The target is bacterial D,D-heptose 1,7-bisphosphate phosphatase.

Target sequence: MPMLILLDRDGVLNEDRNPGVTSPGELVLLPGAPEAVARLNAAGHKVALITNQSVVGRGIIPPAMLETIHGHLREGLAAKGAHLDLILACTDPPWAATERRKPRPGMLREAMQHFRERPENAIMVGDALRDMEAAAEAGCRRILVRTGKGRATQASGLPAHVMPVAVYENLSEAADAIVNGRVT

Starting minibinder sequence: MITREVLIEQVPDPMLKFFLKHFPNVSIEEAKEVYNKVEAGGFRDPKEALEAVKEKFKKLEEKKKR

Co-folded model of the target and the binder:
């Protein structure tokens, strides 16, 4: 059954960077991640990127640079036969956050509205607690990957209000579980 | 001659600039680390994120008053 797959960017698709990805050259795709997206595409799932990008709201890069970075991302995915059906980015800094900034659920709800999808047929894949919290509040299913910050996130203990959370080593293993109908 | 005030005016982040002006003993590098930690903290409430920044700046300033 086709689902809506919501993906974080940093630590899931590409290497997490401090203070963030600020140019196309800094966006380094994780091994296996483009192929995982391609498998999700081939199975008929809709794939949306759901990312906090405060580097824009903090004035570190202009909005046009974020568009260039995301163009580069789409090209890197396309080189492996993969695509994103939607990109949603929240540029808010933490001290001026709106409902769109994770851990709040605004972007997840936007994606579900865009695809006319029910929360129980959507899965959020992320590496941080804020991804799990946004998904829990939106009523979506939750996957934590151990790439990026994910090992530390799991080690800190997931609070009861975000459970259940399925945990996989990386997006490739998460995608295989999704395609094989093993995620509930 | 490059002063701390000139360097602060070149900081692109307006809130970082504001806190550097109000906590004169905190270095620009220390201030950037505070912001990176608060950014990583995943605060839901913007008031809580702002208070976390203020608290960390106060602690750094207090360490330097010895």
């Amino acid at each position: 059954m086709p689902m809506l797959i919501l993906l974080d960017r940093d630590g899931v698709l590409n290497e997490d960077r401090n203070p963030g990805v600020t140019s196309p050259g800094e966006l380094v795709l994780l091994p296996g991640a483009p192929e995982a997206v391609a498998r999700l595409n081939a199975a008929g799932h809709k794939v949306a990127l759901i990312t906090n990008q405060s580097v824009v709201g903090r004035g570190i890069i202009p909005p046009a640079m974020l568009e260039t970075i995301h163009g580069h991302l789409r090209e890197g995915l396309a080189a492996k036969g993969a695509h994103l059906d939607l990109i949603l980015a929240c540029t808010d800094p933490p001290w001026a956050a709106t409902e769109r900034r994770k851990p709040r659920p605004g972007m997840l709800r936007e994606a579900m509205q865009h695809f006319r999808e029910r929360p129980e047929n959507a899965i959020m894949v992320g590496d941080a607690l804020r991804d799990m919290e946004a998904a829990a509040e939106a009523g979506c299913r939750r996957i934590l990957v151990r790439t990026g910050k994910g090992r530390a996130t799991q080690a800190s203990g997931l609070p009861a209000h975000v459970m259940p959370v399925a945990v996989y080593e990386n997006l490739s293993e998460a995608a295989d579980a999704i395609v094989n109908g093993r995620v509930t | 001659m490059i002063t701390r005030e000139v360097l602060i005016e070149q900081v692109p982040d307006p809130m970082l600039k504001f806190f550097l002006k109000h906590f004169p003993n905190v270095s620009i590098e220390e201030a950037k680390e505070v912001y990176n930690k608060v950014e990583a903290g995943g605060f839901r409430d913007p008031k809580e994120a702002l208070e976390a920044v203020k608290e960390k700046f106060k602690k750094l300033e207090e360490k330097k008053k010895r």

Every verdict on binding rests on a predicted interface, so structures and outcomes alike are computed rather than measured.

## Mutant 1: P46F

The P46F mutant, altered in binder helix 4, underperforms the starting design in silico. Neither sequence can be placed reliably on the target, so contacts cannot explain the difference. The starting design remains the reference, the best design so far and the basis for the next mutant.

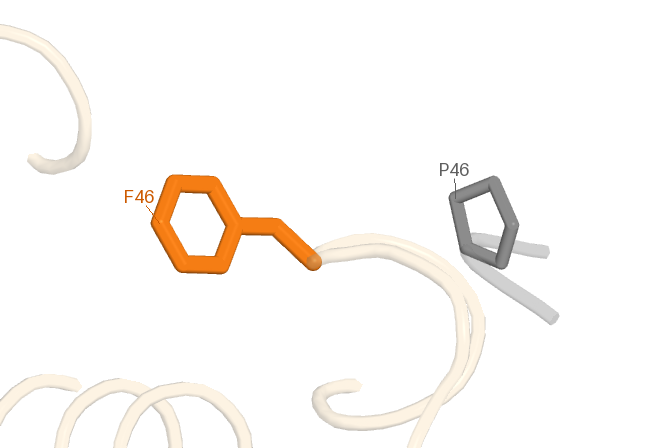
P46F, with the old binder laid onto the new pose, the old side chain gray and the new one orange; target residues, blue in close-ups, are too distant to be drawn here. Only one of the repeated predictions is pictured each time, with dashes for its possible hydrogen bonds; the description keeps to bonds found in a majority of the models.

## Mutant 2: Y35F

With Y35F in helix 3, the modelled interface improves greatly. The binder now adopts a defined pose, with its Phe35 resting against target Arg58 and Trp95. The change removes only a hydroxyl, which suggests that this site suits an aromatic ring but accommodates a polar tip poorly. This mutant becomes the reference.

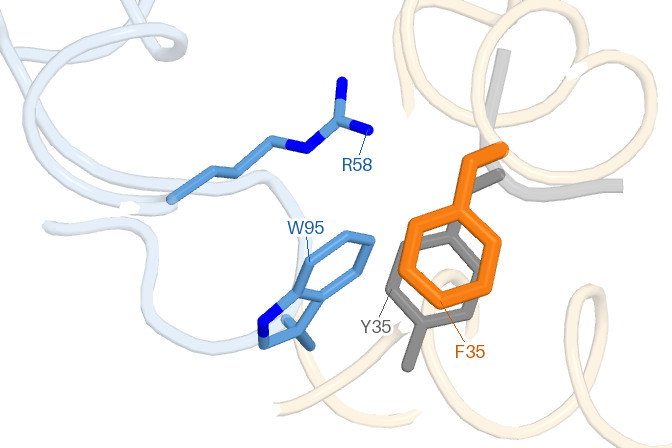
Y35F with target Arg58 and Trp95.

## Mutant 3: V53G

V53G, in helix 4, makes the modelled interface deteriorate sharply. Binder Val53 lies against target Trp95, whereas glycine keeps no stable contact. Binder Phe35, Asn36 and Pro46 also lose their packing against target Arg58, Asn18 and Ala96, respectively. Removing a hydrophobic side chain, and perhaps loosening the helix, appears to unsettle the wider interface.

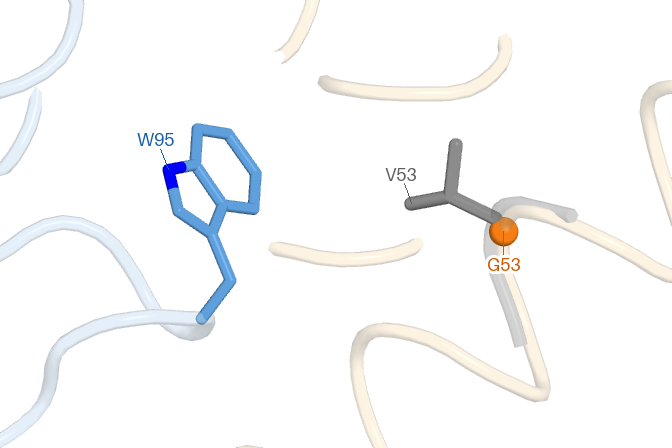
V53G beside target Trp95.

## Mutant 4: F35Q

The F35Q mutant underperforms the reference in silico by a wide margin. Glutamine still meets target Arg58 and Trp95, and its helix 3 neighbours gain contacts with both. However, binder Asp13 loses its salt bridge and packing with target Arg58, and binder Asn36 leaves target Asn18. Together with the tyrosine result, this points to a preference for a fully nonpolar ring at position 35.

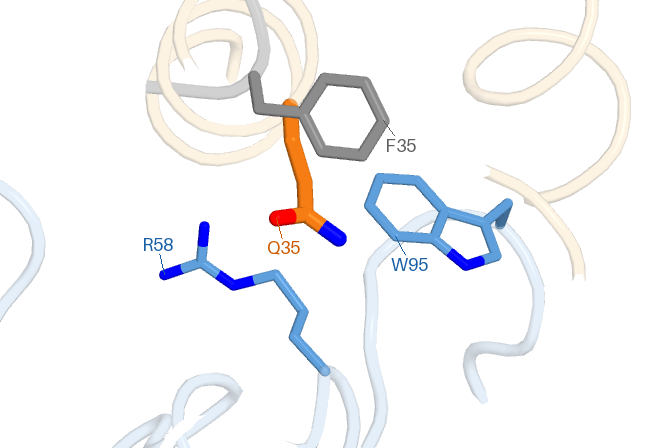
F35Q with target Arg58 and Trp95.

## Mutant 5: F43H

F43H, in the loop between helices 3 and 4, leaves the modelled interface essentially unchanged. Either ring only grazes target Pro103, so a more polar side chain probably has little to disturb. The reference keeps Phe43.

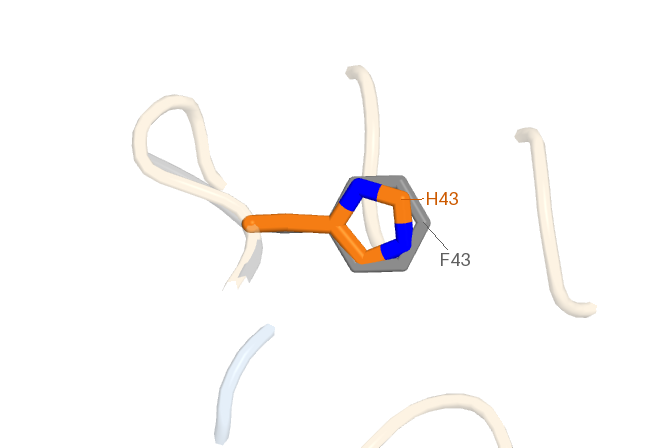
F43H, with no target residue near enough to be drawn.

## Mutant 6: E33D

The helix 3 mutant E33D performs on a par with the reference in silico. Binder Glu33 makes only marginal contact with target Asn18, and the shorter aspartate has no persistent partner. That contact seems dispensable, and the change is not carried forward.

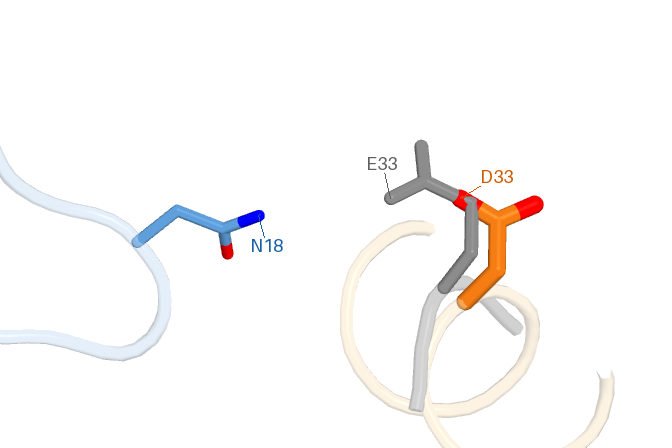
E33D with target Asn18.

## Mutant 7: R44H

When R44H is introduced in the loop before helix 4, the modelled interface deteriorates. Binder Arg44 forms a salt bridge with target Glu137 and lies against target Arg104 despite their like charges. Histidine contacts target Pro103 and Arg104 and adds a backbone hydrogen bond to the latter, but lacks the salt bridge. The long, charged side chain apparently gains more from Glu137 than it loses to repulsion.

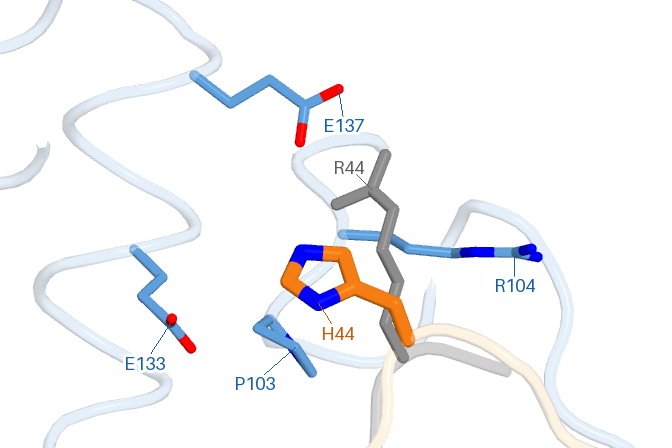
R44H with target Pro103, Arg104, Glu133 and Glu137.

## Mutant 8: E39P

E39P, in helix 3, underperforms severely in silico. In the reference, binder Glu39 hydrogen-bonds to target Ser54, rests on Pro94 and forms a salt bridge with Arg101. With proline, no reliable binding mode emerges. Proline both removes the carboxylate and tends to break helices, and either effect could contribute.

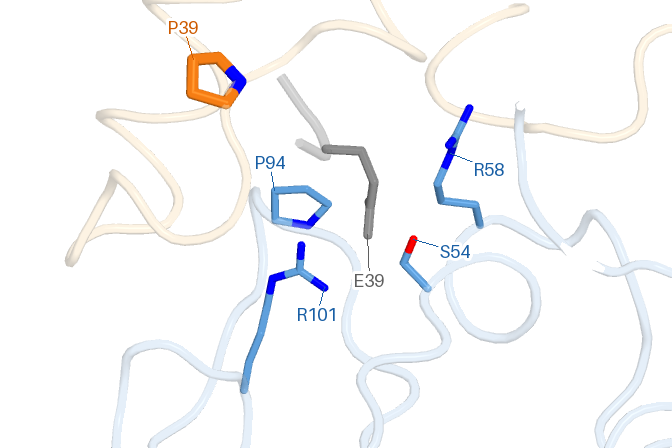
The E39P mutant laid onto the reference pose, with target Ser54, Arg58, Pro94 and Arg101.

## Mutant 9: P46M

The modelled interface deteriorates greatly with P46M in helix 4. Binder Pro46 fits against target Trp95 and Ala96, while the methionine mutant has no well-defined position on the target. Phenylalanine also fares poorly here in the starting background, so the compact, rigid proline ring may provide a fit or backbone shape that larger hydrophobic residues cannot.

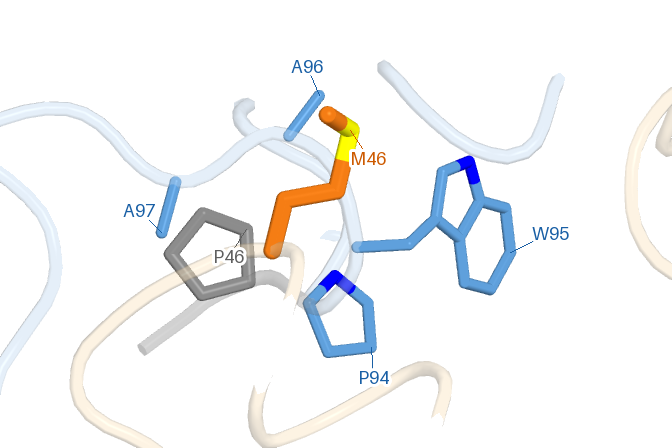
P46M with target Pro94, Trp95, Ala96 and Ala97.

## Mutant 10: E33A

E33A roughly matches the reference in silico. Alanine gives up the glancing contact of binder Glu33 with target Asn18, and binder Asn36 also stops packing there. As with aspartate, the result suggests that this helix 3 position contributes little, even when its charge is removed. The reference retains Glu33.

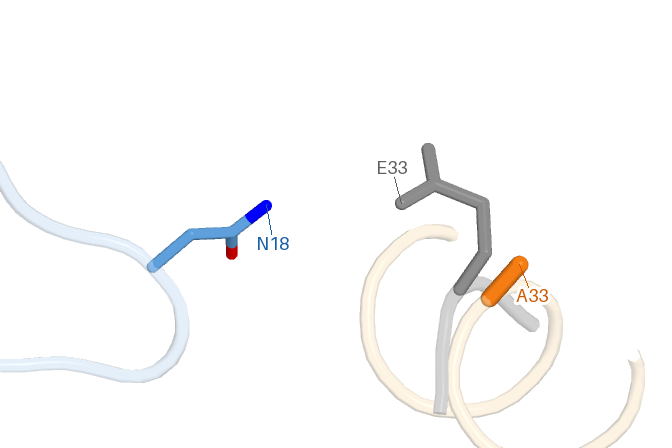
E33A with target Asn18.

## Mutant 11: G42S

With the loop change G42S, the modelled interface holds steady. Binder Gly42 merely brushes target Pro103 and Arg130, whereas serine sits against Arg130 and hydrogen-bonds to target Glu133. The contacts do not explain why these additions bring no advantage, and the change is not adopted.

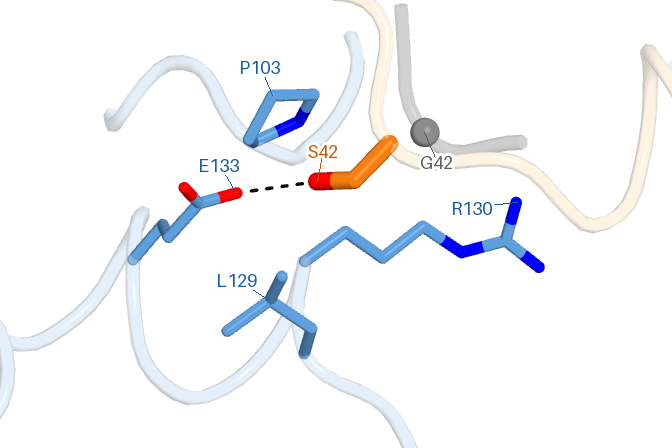
G42S with target Pro103, Leu129, Arg130 and Glu133.

## Mutant 12: R44S

The loop mutant R44S heavily underperforms the reference in silico. Serine only skims target Ala97, Pro103 and Arg104 and makes no salt bridge with Glu137, while binder Asn36 loses contact with target Asn18. Histidine at this position at least preserves packing against Arg104, which may be why the smaller serine costs more.

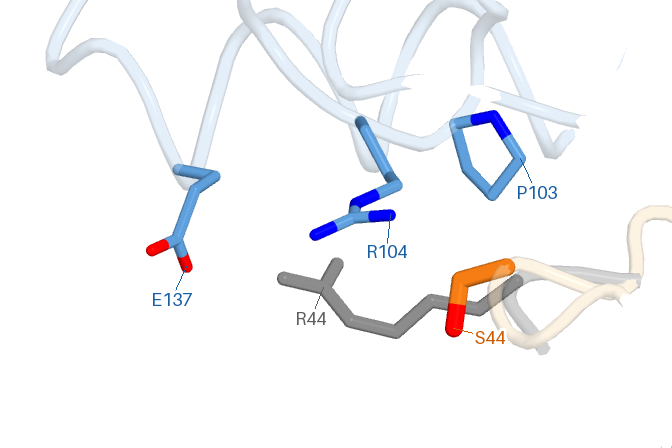
R44S with target Pro103, Arg104 and Glu137.

## Mutant 13: E39L

E39L causes the modelled interface to deteriorate steeply. Leucine cannot reproduce the polar bonds of binder Glu39 to target Ser54 and Arg101, and the placement of the binder becomes uncertain. Because leucine, unlike proline, suits a helix well, the missing carboxylate is the likely common cause of both results.

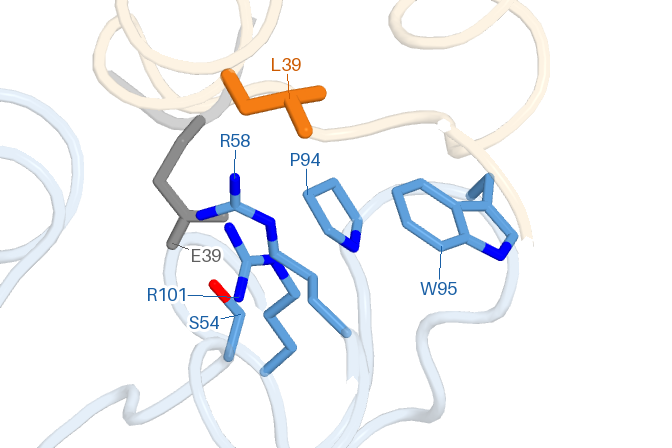
E39L with target Ser54, Arg58, Pro94, Trp95 and Arg101.

## Mutant 14: A49L

In silico, the helix 4 mutant A49L underperforms by a large margin. Binder Ala49 sits directly against target Pro94, and with leucine the prediction no longer settles on a dependable pose. The surfaces probably approach too closely here to admit a bulky, branched side chain.

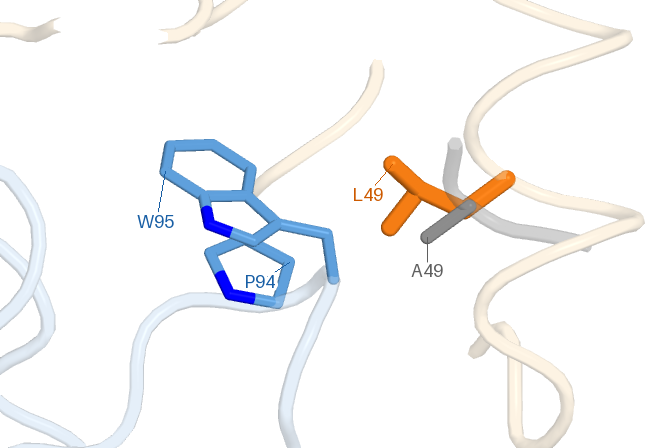
A49L with target Pro94 and Trp95.

## Mutant 15: E39D

The E39D mutant outperforms the reference in silico. Aspartate keeps the hydrogen bond to target Ser54, the packing against Pro94 and the salt bridge with Arg101. It adds a salt bridge with target Arg58 and backbone hydrogen bonds to Arg101 and Arg130. Nearby, binder Asn36 gains a hydrogen bond to Arg58, while binder Phe35 no longer rests on that residue.

The shorter acid plausibly seats helix 3 better among the target's arginines while retaining the charge that proline and leucine lack. This mutant, carrying Y35F and E39D, becomes the reference.

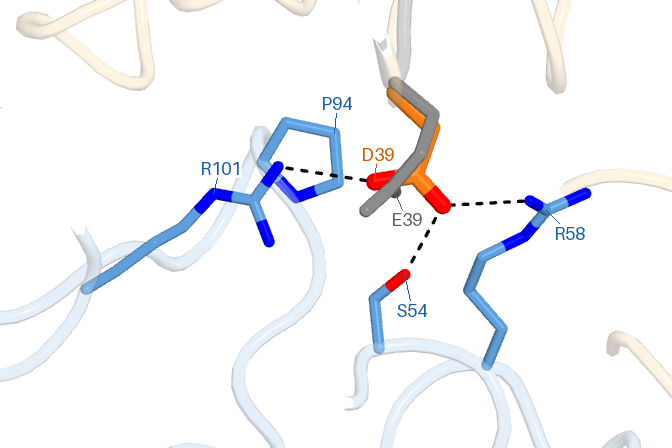
E39D with target Ser54, Arg58, Pro94 and Arg101.

## Mutant 16: L60K

After L60K in helix 4, the modelled interface deteriorates strongly. Neither side chain touches the target consistently, so direct contacts do not account for this. Elsewhere, binder Arg44 trades its side-chain contact with target Arg104 for a backbone hydrogen bond, and binder Ala40 gains one with target Arg130. Leucine may support the binder's own fold in a way that charged lysine cannot. The change is not kept.

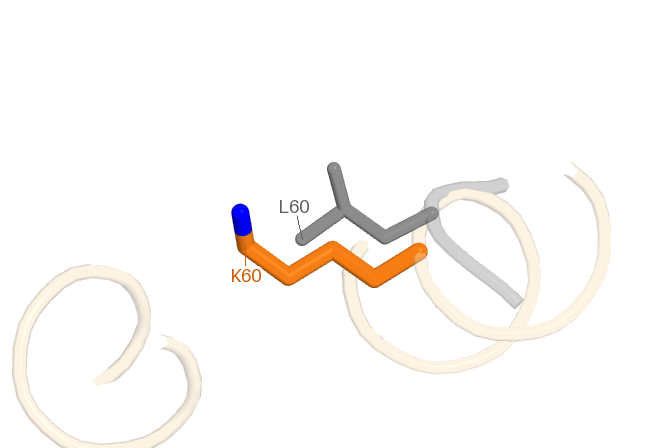
L60K, with no target residue near enough to be drawn.

## Final design and target preferences

The best design overall is mutant 15, which combines Y35F and E39D. It far outperforms the starting design in silico, and its interface is predicted with confidence.

Final sequence: MITREVLIEQVPDPMLKFFLKHFPNVSIEEAKEVFNKVDAGGFRDPKEALEAVKEKFKKLEEKKKR

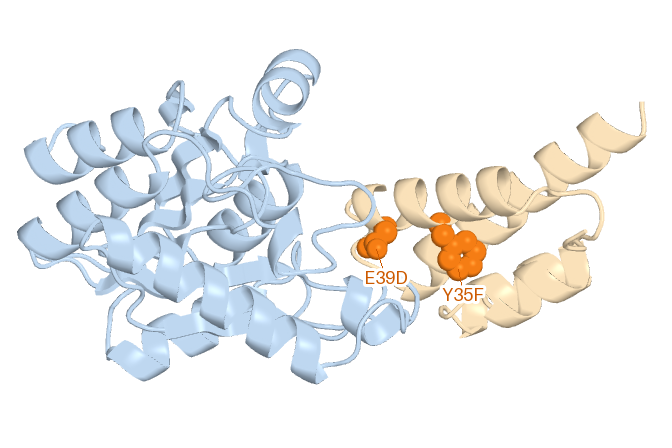
The final complex, with the target pale blue, the binder pale orange and the side chains changed by Y35F and E39D as orange spheres.

The predictions favor a close-fitting nonpolar surface around target Pro94, Trp95 and Ala96. Binder Met15, Phe35, Pro46, Leu50 and Val53 gather around the tryptophan, and binder Ala49 meets the proline. Among the residues tried, the preferences are a nonpolar ring at 35, proline at 46, a small side chain at 49 and hydrophobic bulk at 53.

They also favor complementary charges beside this patch. Binder position 39 calls for an acid, preferably aspartate, to engage target Ser54, Arg58 and Arg101, and position 44 for a long, positive side chain that reaches target Glu137. Binder Asp13 and Asn36 also bond to target Arg58, and binder Pro12 lies against target Ile60, although no mutant tests these positions directly.

Binder positions 33, 42 and 43 tolerate the changes tried without benefiting from them. The predictions argue against polar groups at 35, larger residues at 46 or 49, glycine at 53, loss of the charge at 39 or 44, and lysine in place of Leu60, even though that leucine makes no lasting contact with the target.